Client: My target is the flagellar basal body rod protein FlgB from Eubacteriales: MMNIFSDIDLMNTAISATMLRKSIISENISNVDTPGYKRKDVRFETILEKEIKKGGTAGLNLKDIEPEIYTDYANSSYRLDGNNVDIDVEMAEEAKVSARYNALVTRVNSQLGRFSTVLQNLK

The starting design is a 65-residue minibinder: SPEDLEELKSLVEALFDNKEDDDKFAFIAIEISNQVKKIFEKGEYPIIVAAFEDALKEVMKEIFN

Structure prediction before any mutation:
Amino acid sequence: MMNIFSDIDLMNTAISATMLRKSIISENISNVDTPGYKRKDVRFETILEKEIKKGGTAGLNLKDIEPEIYTDYANSSYRLDGNNVDIDVEMAEEAKVSARYNALVTRVNSQLGRFSTVLQNLK
Amino acid sequence: SPEDLEELKSLVEALFDNKEDDDKFAFIAIEISNQVKKIFEKGEYPIIVAAFEDALKEVMKEIFN
């Protein structure tokens, strides 16, 4: 049985997590020259994707699954100043997350455009 | 109610007008979904709720492709 409330909550959470990750990667790039800076990332999209593949959205408790910002100490520092930002990797990740956001916005525009047509045809 | 329908139409227009502003886009999308929940809880306009669910399924495919 499809649960529109659960699906809405999942969409909203996924949109928010994507935007958060985009912001976090931008912060890493802005700190490429900050001595001692350790890059951050968001642990969510992989966890959420795994849960959806297991059983779809039905019965998913999104209150227990929240995006997690973490500091990535596991990337060894390759710079003498203690900064672990690899600008080439960060910019590649920024391009990926921006492309996913743009594709998402395009899909939302297209689908809600069709939805808007249905709205305009109702009295 | 006709008022609920007009509010939903206004929110959808605002979404399209703000697709370039990440924070506003996310906020308006949430408001649209809450307005659809409100309409669904009253049992009104089942064709609108079905159309939104169809749109939601397509958006979800993009999130997890």

How does it sit?

Consultant: Its three helices lie against a helical, largely hydrophobic surface. Helix 1 meets target Leu112, Phe115 and Leu119, helix 2 runs from target Tyr101 to Phe5, and helix 3 covers target Met11 and forms salt bridges with target Arg107. All structures and binding effects here are computed predictions, not measurements.

Client: Does Asp22 to Phe do anything to binding at all?

Consultant: Not really, it is predicted to be neutral. On helix 2, the aspartate forms a salt bridge with target Lys22 and touches target Met19 and Tyr101. The ring keeps Tyr101 and trades the others for target Asn102 and Val105, apparently an even exchange. The starting design remains the parent, on which the next design is built.

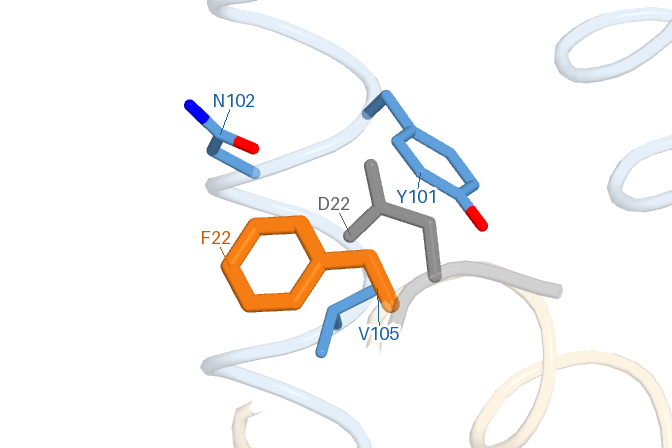
Asp22 to Phe, with the old binder laid onto the new pose: old side chain gray, new one orange, and target Tyr101, Asn102 and Val105 blue. These views use one predicted model apiece and draw its polar contacts as dashes; a bond that most other predictions lack is treated as absent in the text.

Client: Could Ser33 to Met with Glu58 to Gln boost binding?

Consultant: No, predicted binding stays level, so neither is kept. On helix 2, Met33 gives up the serine's hydrogen bond to target Asn12 but reaches target Met11. On helix 3, Gln58 loses the salt bridge to target Arg107. Added packing may offset the lost polar bonds.

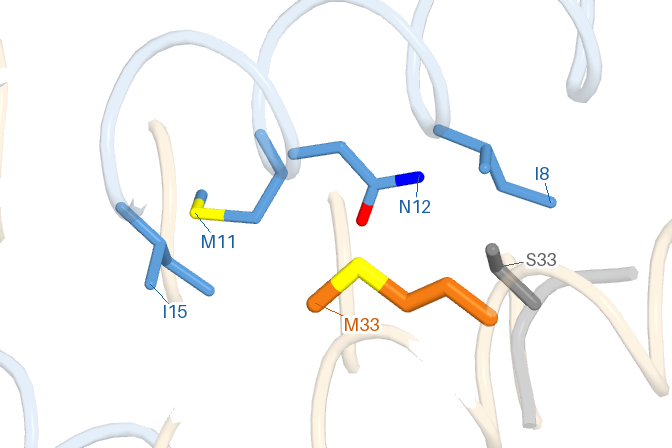
Ser33 to Met, with target Ile8, Met11, Asn12 and Ile15.

Client: In the model, does Glu53 to Gly tighten or loosen the complex?

Consultant: Neither; the modelled complex holds about as well, and the parent stays. This helix 3 glutamate touches target Met2 and sits near the like charge of target Asp7, while glycine only grazes target Ile4. Any relief from repulsion may be cancelled by lost packing and glycine's poor helix propensity.

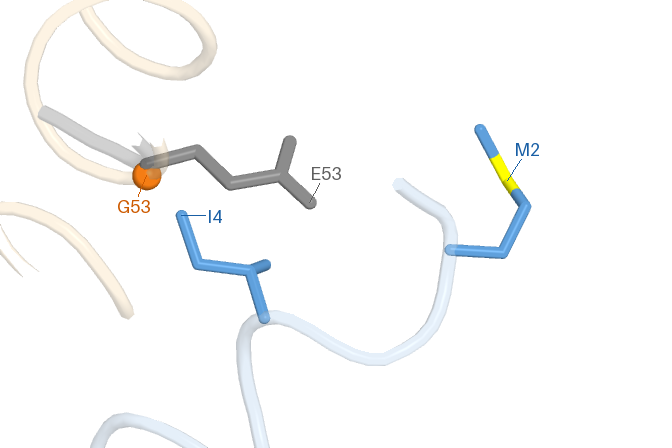
Glu53 to Gly, with target Met2 and Ile4.

Client: Estimate whether Ile48 to Pro improves, impairs or maintains binding.

Consultant: It is predicted to impair it. Ile48, on helix 3, rests against target Phe115, Leu119 and Leu122. The proline design has no reliable placement, so its contacts are unknown, but it probably sacrifices that packing and may distort the helix.

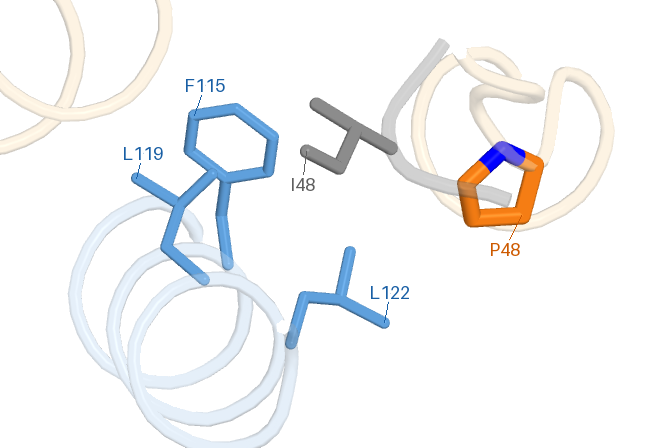
Ile48 to Pro, laid onto the earlier design's pose, with target Phe115, Leu119 and Leu122.

Client: Does Ala55 to Lys affect binding at all?

Consultant: Yes, it weakens predicted binding. The small helix 3 alanine lies against target Gln111, and with lysine the binder cannot be placed with confidence. A long, charged side chain may be hard to accommodate there.

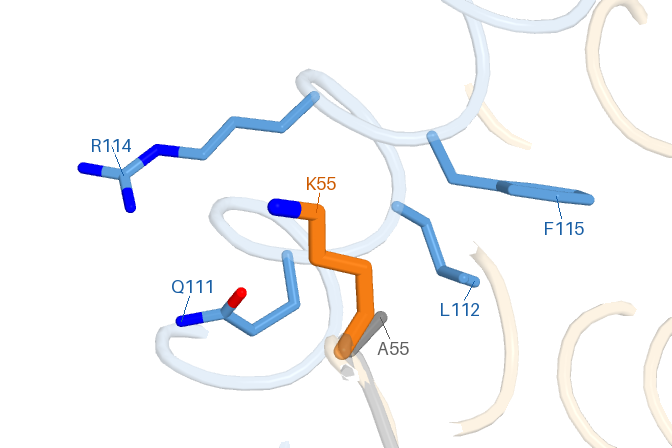
Ala55 to Lys, with target Gln111, Leu112, Arg114 and Phe115.

Client: Could Ala29 to Phe boost binding?

Consultant: Yes, it is expected to, and this design becomes the parent. Ala29, on helix 2, has no steady contact with the target. The ring reaches target Met11, Ile15, Val108 and Leu112, apparently filling a hydrophobic space that a methyl group leaves open.

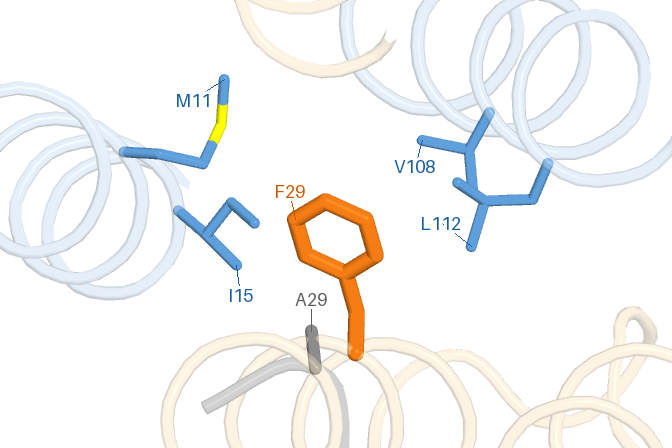
Ala29 to Phe, with target Met11, Ile15, Val108 and Leu112.

Client: Does Leu8 to Phe tighten or loosen the modelled complex?

Consultant: It tightens it greatly in the model, and Phe8 joins Phe29 in the parent. The helix 1 leucine touches target Phe115 and Leu119, the ring only Leu119, so its own contacts don't explain the gain. The binder may settle differently, since its Leu15 now meets target Phe115 and its Lys19 meets target Leu112.

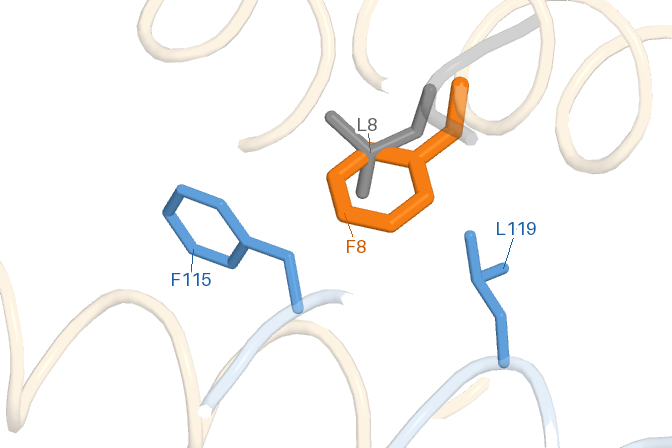
Leu8 to Phe, with target Phe115 and Leu119.

Client: Would Phe25 to Lys improve, impair or maintain binding?

Consultant: It severely impairs predicted binding. Phe25, on helix 2, covers target Val105, Val108, Asn109 and Leu112. Lysine hydrogen-bonds to Asn109 but lets go of Val108 and Leu112, which seems a poor trade on so nonpolar a patch.

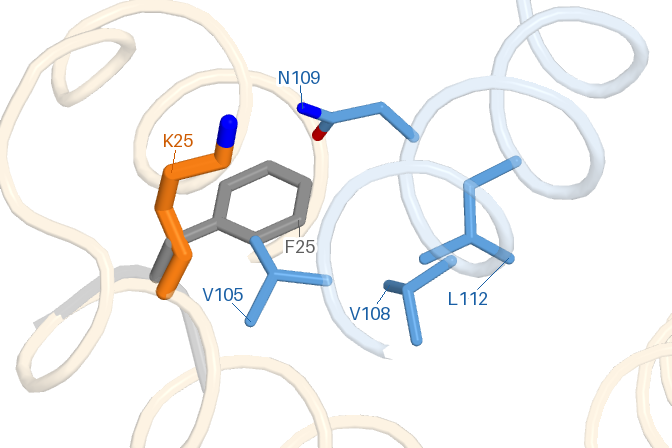
Phe25 to Lys, with target Val105, Val108, Asn109 and Leu112.

Client: Do Ile63 to Trp and Phe64 to Lys together do anything to binding?

Consultant: Yes, they are predicted to weaken it greatly. At the end of helix 3, Trp63 reaches target Leu48 and Ile52 but loses target Met11, Leu104 and a backbone hydrogen bond with Arg100. Lys64 gives up the ring's contacts with target Leu10 and Leu48. The hydrophobic fit probably suffers, though either substitution could be responsible.

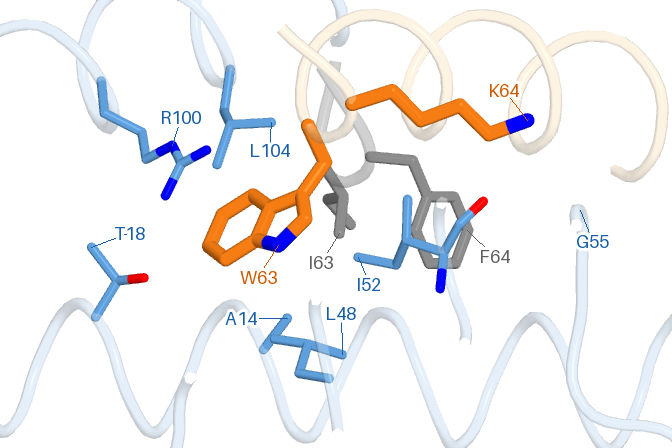
Ile63 to Trp and Phe64 to Lys, with target Ala14, Leu48, Ile52, Arg100 and Leu104.

Client: Could Leu15 to Phe boost affinity?

Consultant: No, predicted affinity falls sharply. The helix 1 leucine sits against target Leu112 and Phe115. The ring keeps Leu112 but leaves Phe115 for target Val108 and Asn109, and binder Val12 loses Phe115 too. The extra bulk may unseat the helix.

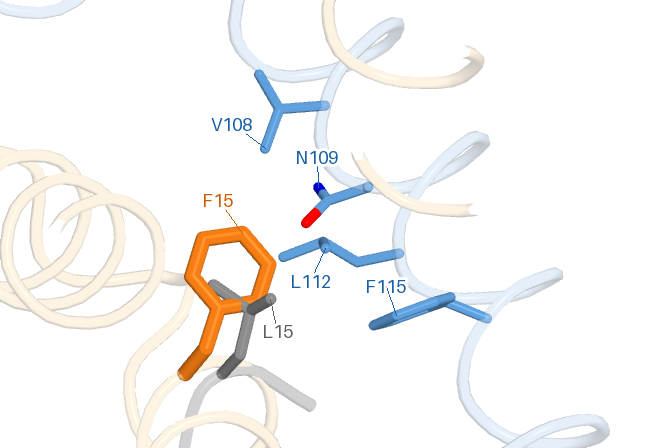
Leu15 to Phe, with target Val108, Asn109, Leu112 and Phe115.

Client: Does Phe8 to Val with Ile63 to Leu tighten or loosen the complex?

Consultant: The pair loosens the modelled complex. Val8 touches target Phe115 and Leu119, as the original leucine does. Leu63 keeps target Met11 and Leu104 but loses target Ala14 and the backbone hydrogen bond with Arg100. Both side chains remain hydrophobic, so shape probably matters, but their effects can't be separated.

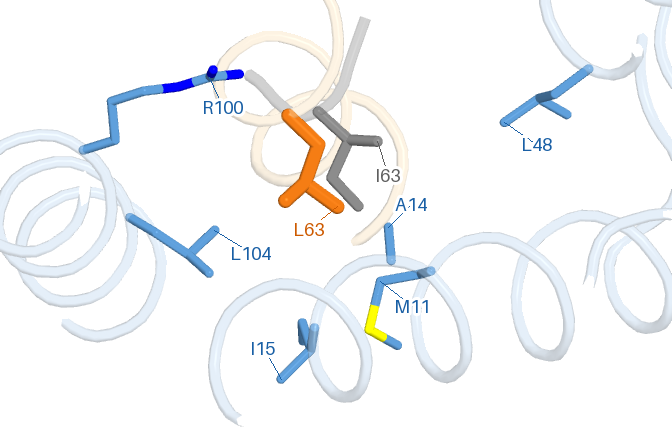
Ile63 to Leu, with target Met11, Ala14, Arg100 and Leu104.

Client: Estimate whether Glu41 to Phe improves, impairs or maintains binding.

Consultant: The prediction is a large impairment. Glu41, on helix 2, lies against target Phe5. A ring might seem a natural partner, yet no dependable bound arrangement emerges, leaving no contacts to explain why.

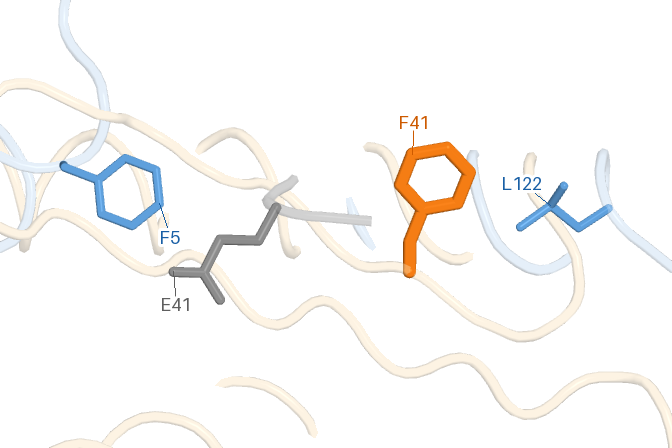
Glu41 to Phe, laid onto the earlier design's pose, with target Phe5 and Leu122.

Client: Does Phe8 to Met do anything to binding?

Consultant: Yes, computed binding is much weaker. Methionine touches target Phe115 as well as Leu119, but binder Leu15 loses target Phe115, and binder Lys19 and Phe25 lose target Leu112. Taken with leucine and valine, this suggests that the ring matters for how the rest of the binder sits.

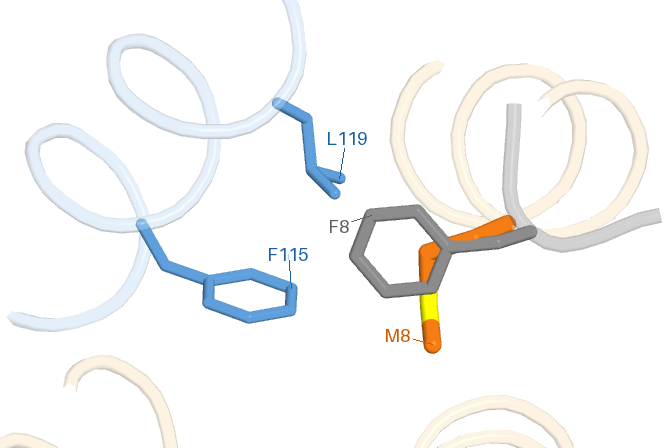
Phe8 to Met, with target Phe115 and Leu119.

Client: Could Phe25 to Lys with Ala55 to Leu boost binding?

Consultant: No, it is expected to reduce binding greatly. Leu55 adds target Leu112 to the alanine's contacts with Gln111 and Phe115, while Lys25 retains only target Val105. Lys25 alone already brings a large predicted loss, so this says little about Leu55.

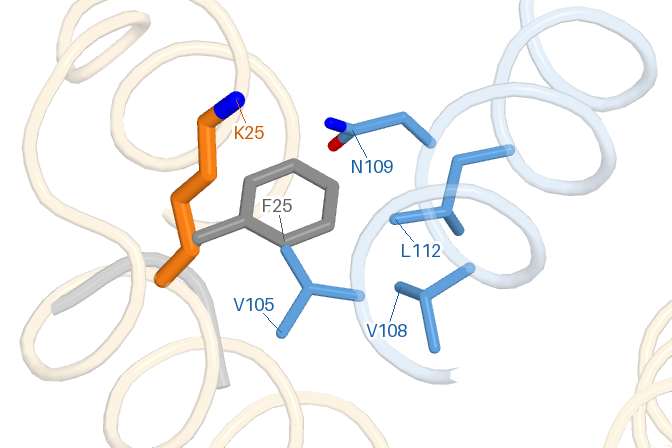
Phe25 to Lys, with target Val105, Val108, Asn109 and Leu112.

Client: In the model, does Lys19 to Tyr tighten or loosen the complex?

Consultant: It loosens the modelled complex a great deal. This loop lysine leans on target Leu112, presumably through its hydrocarbon stem, whereas tyrosine only brushes target Asn109. That small change doesn't fully explain so large a drop.

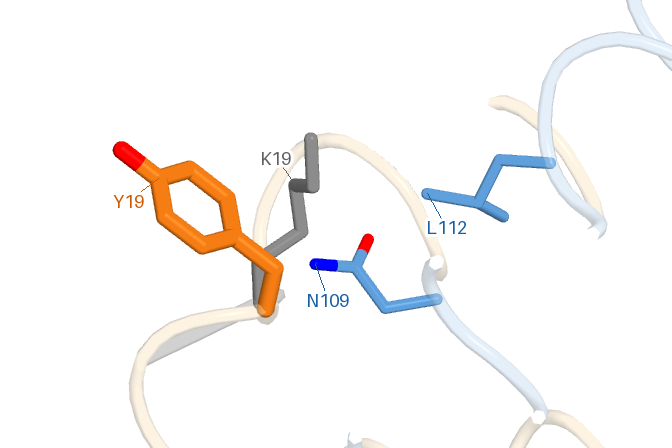
Lys19 to Tyr, with target Asn109 and Leu112.

Client: Would Ala26 to Met with Phe27 to Leu improve, impair or maintain binding?

Consultant: The pair improves predicted binding, and both are kept. On helix 2, Ala26 touches only target Tyr101, while methionine also reaches target Ile15, Leu104, Val105 and Val108. Leu27 meets target Met19, where the ring has no steady contact. Both add hydrophobic packing, so neither gets sole credit.

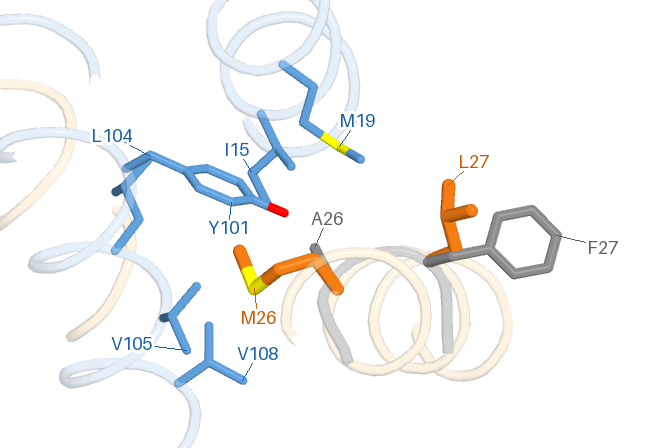
Ala26 to Met and Phe27 to Leu, with target Ile15, Met19, Tyr101, Leu104, Val105 and Val108.

Client: Which design ranks best overall?

Consultant: The one combining Leu8 to Phe, Ala26 to Met, Phe27 to Leu and Ala29 to Phe. It is predicted to bind far better than the start, with a confidently modelled interface. Its sequence is: SPEDLEEFKSLVEALFDNKEDDDKFMLIFIEISNQVKKIFEKGEYPIIVAAFEDALKEVMKEIFN

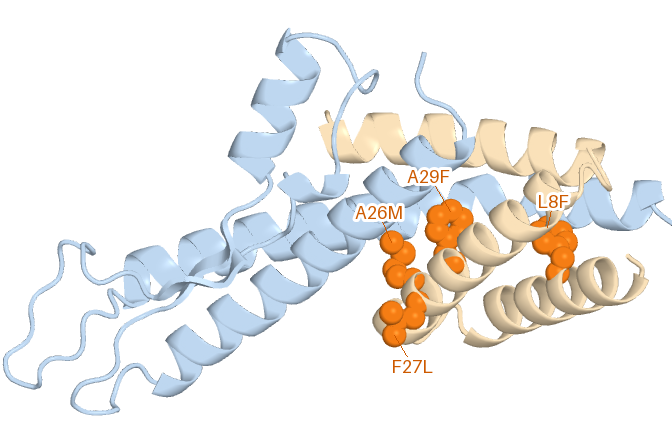
The whole final complex, with the target pale blue, the binder pale orange and side chains that differ from the start as orange spheres.

Client: What does this target want from a binder?

Consultant: The predictions favor large hydrophobic side chains on helix 2: Phe25, Phe29, and Met26 paired with Leu27, covering the surface around target Ile15, Met19, Val105 and Val108. Along target Leu112 to Leu119, they favor a ring at binder position 8, leucine at 15 and lysine at 19. On helix 3, they favor keeping Ile48 and the Ile63 and Phe64 pair, while binder positions 22, 33, 53 and 58 tolerate the substitutions tried.

They disfavor lysine at binder positions 25 and 55, proline at 48 and methionine at 8. Nor do they reward rings everywhere: aromatic substitutions at 15, 19 and 41 all carry large predicted costs.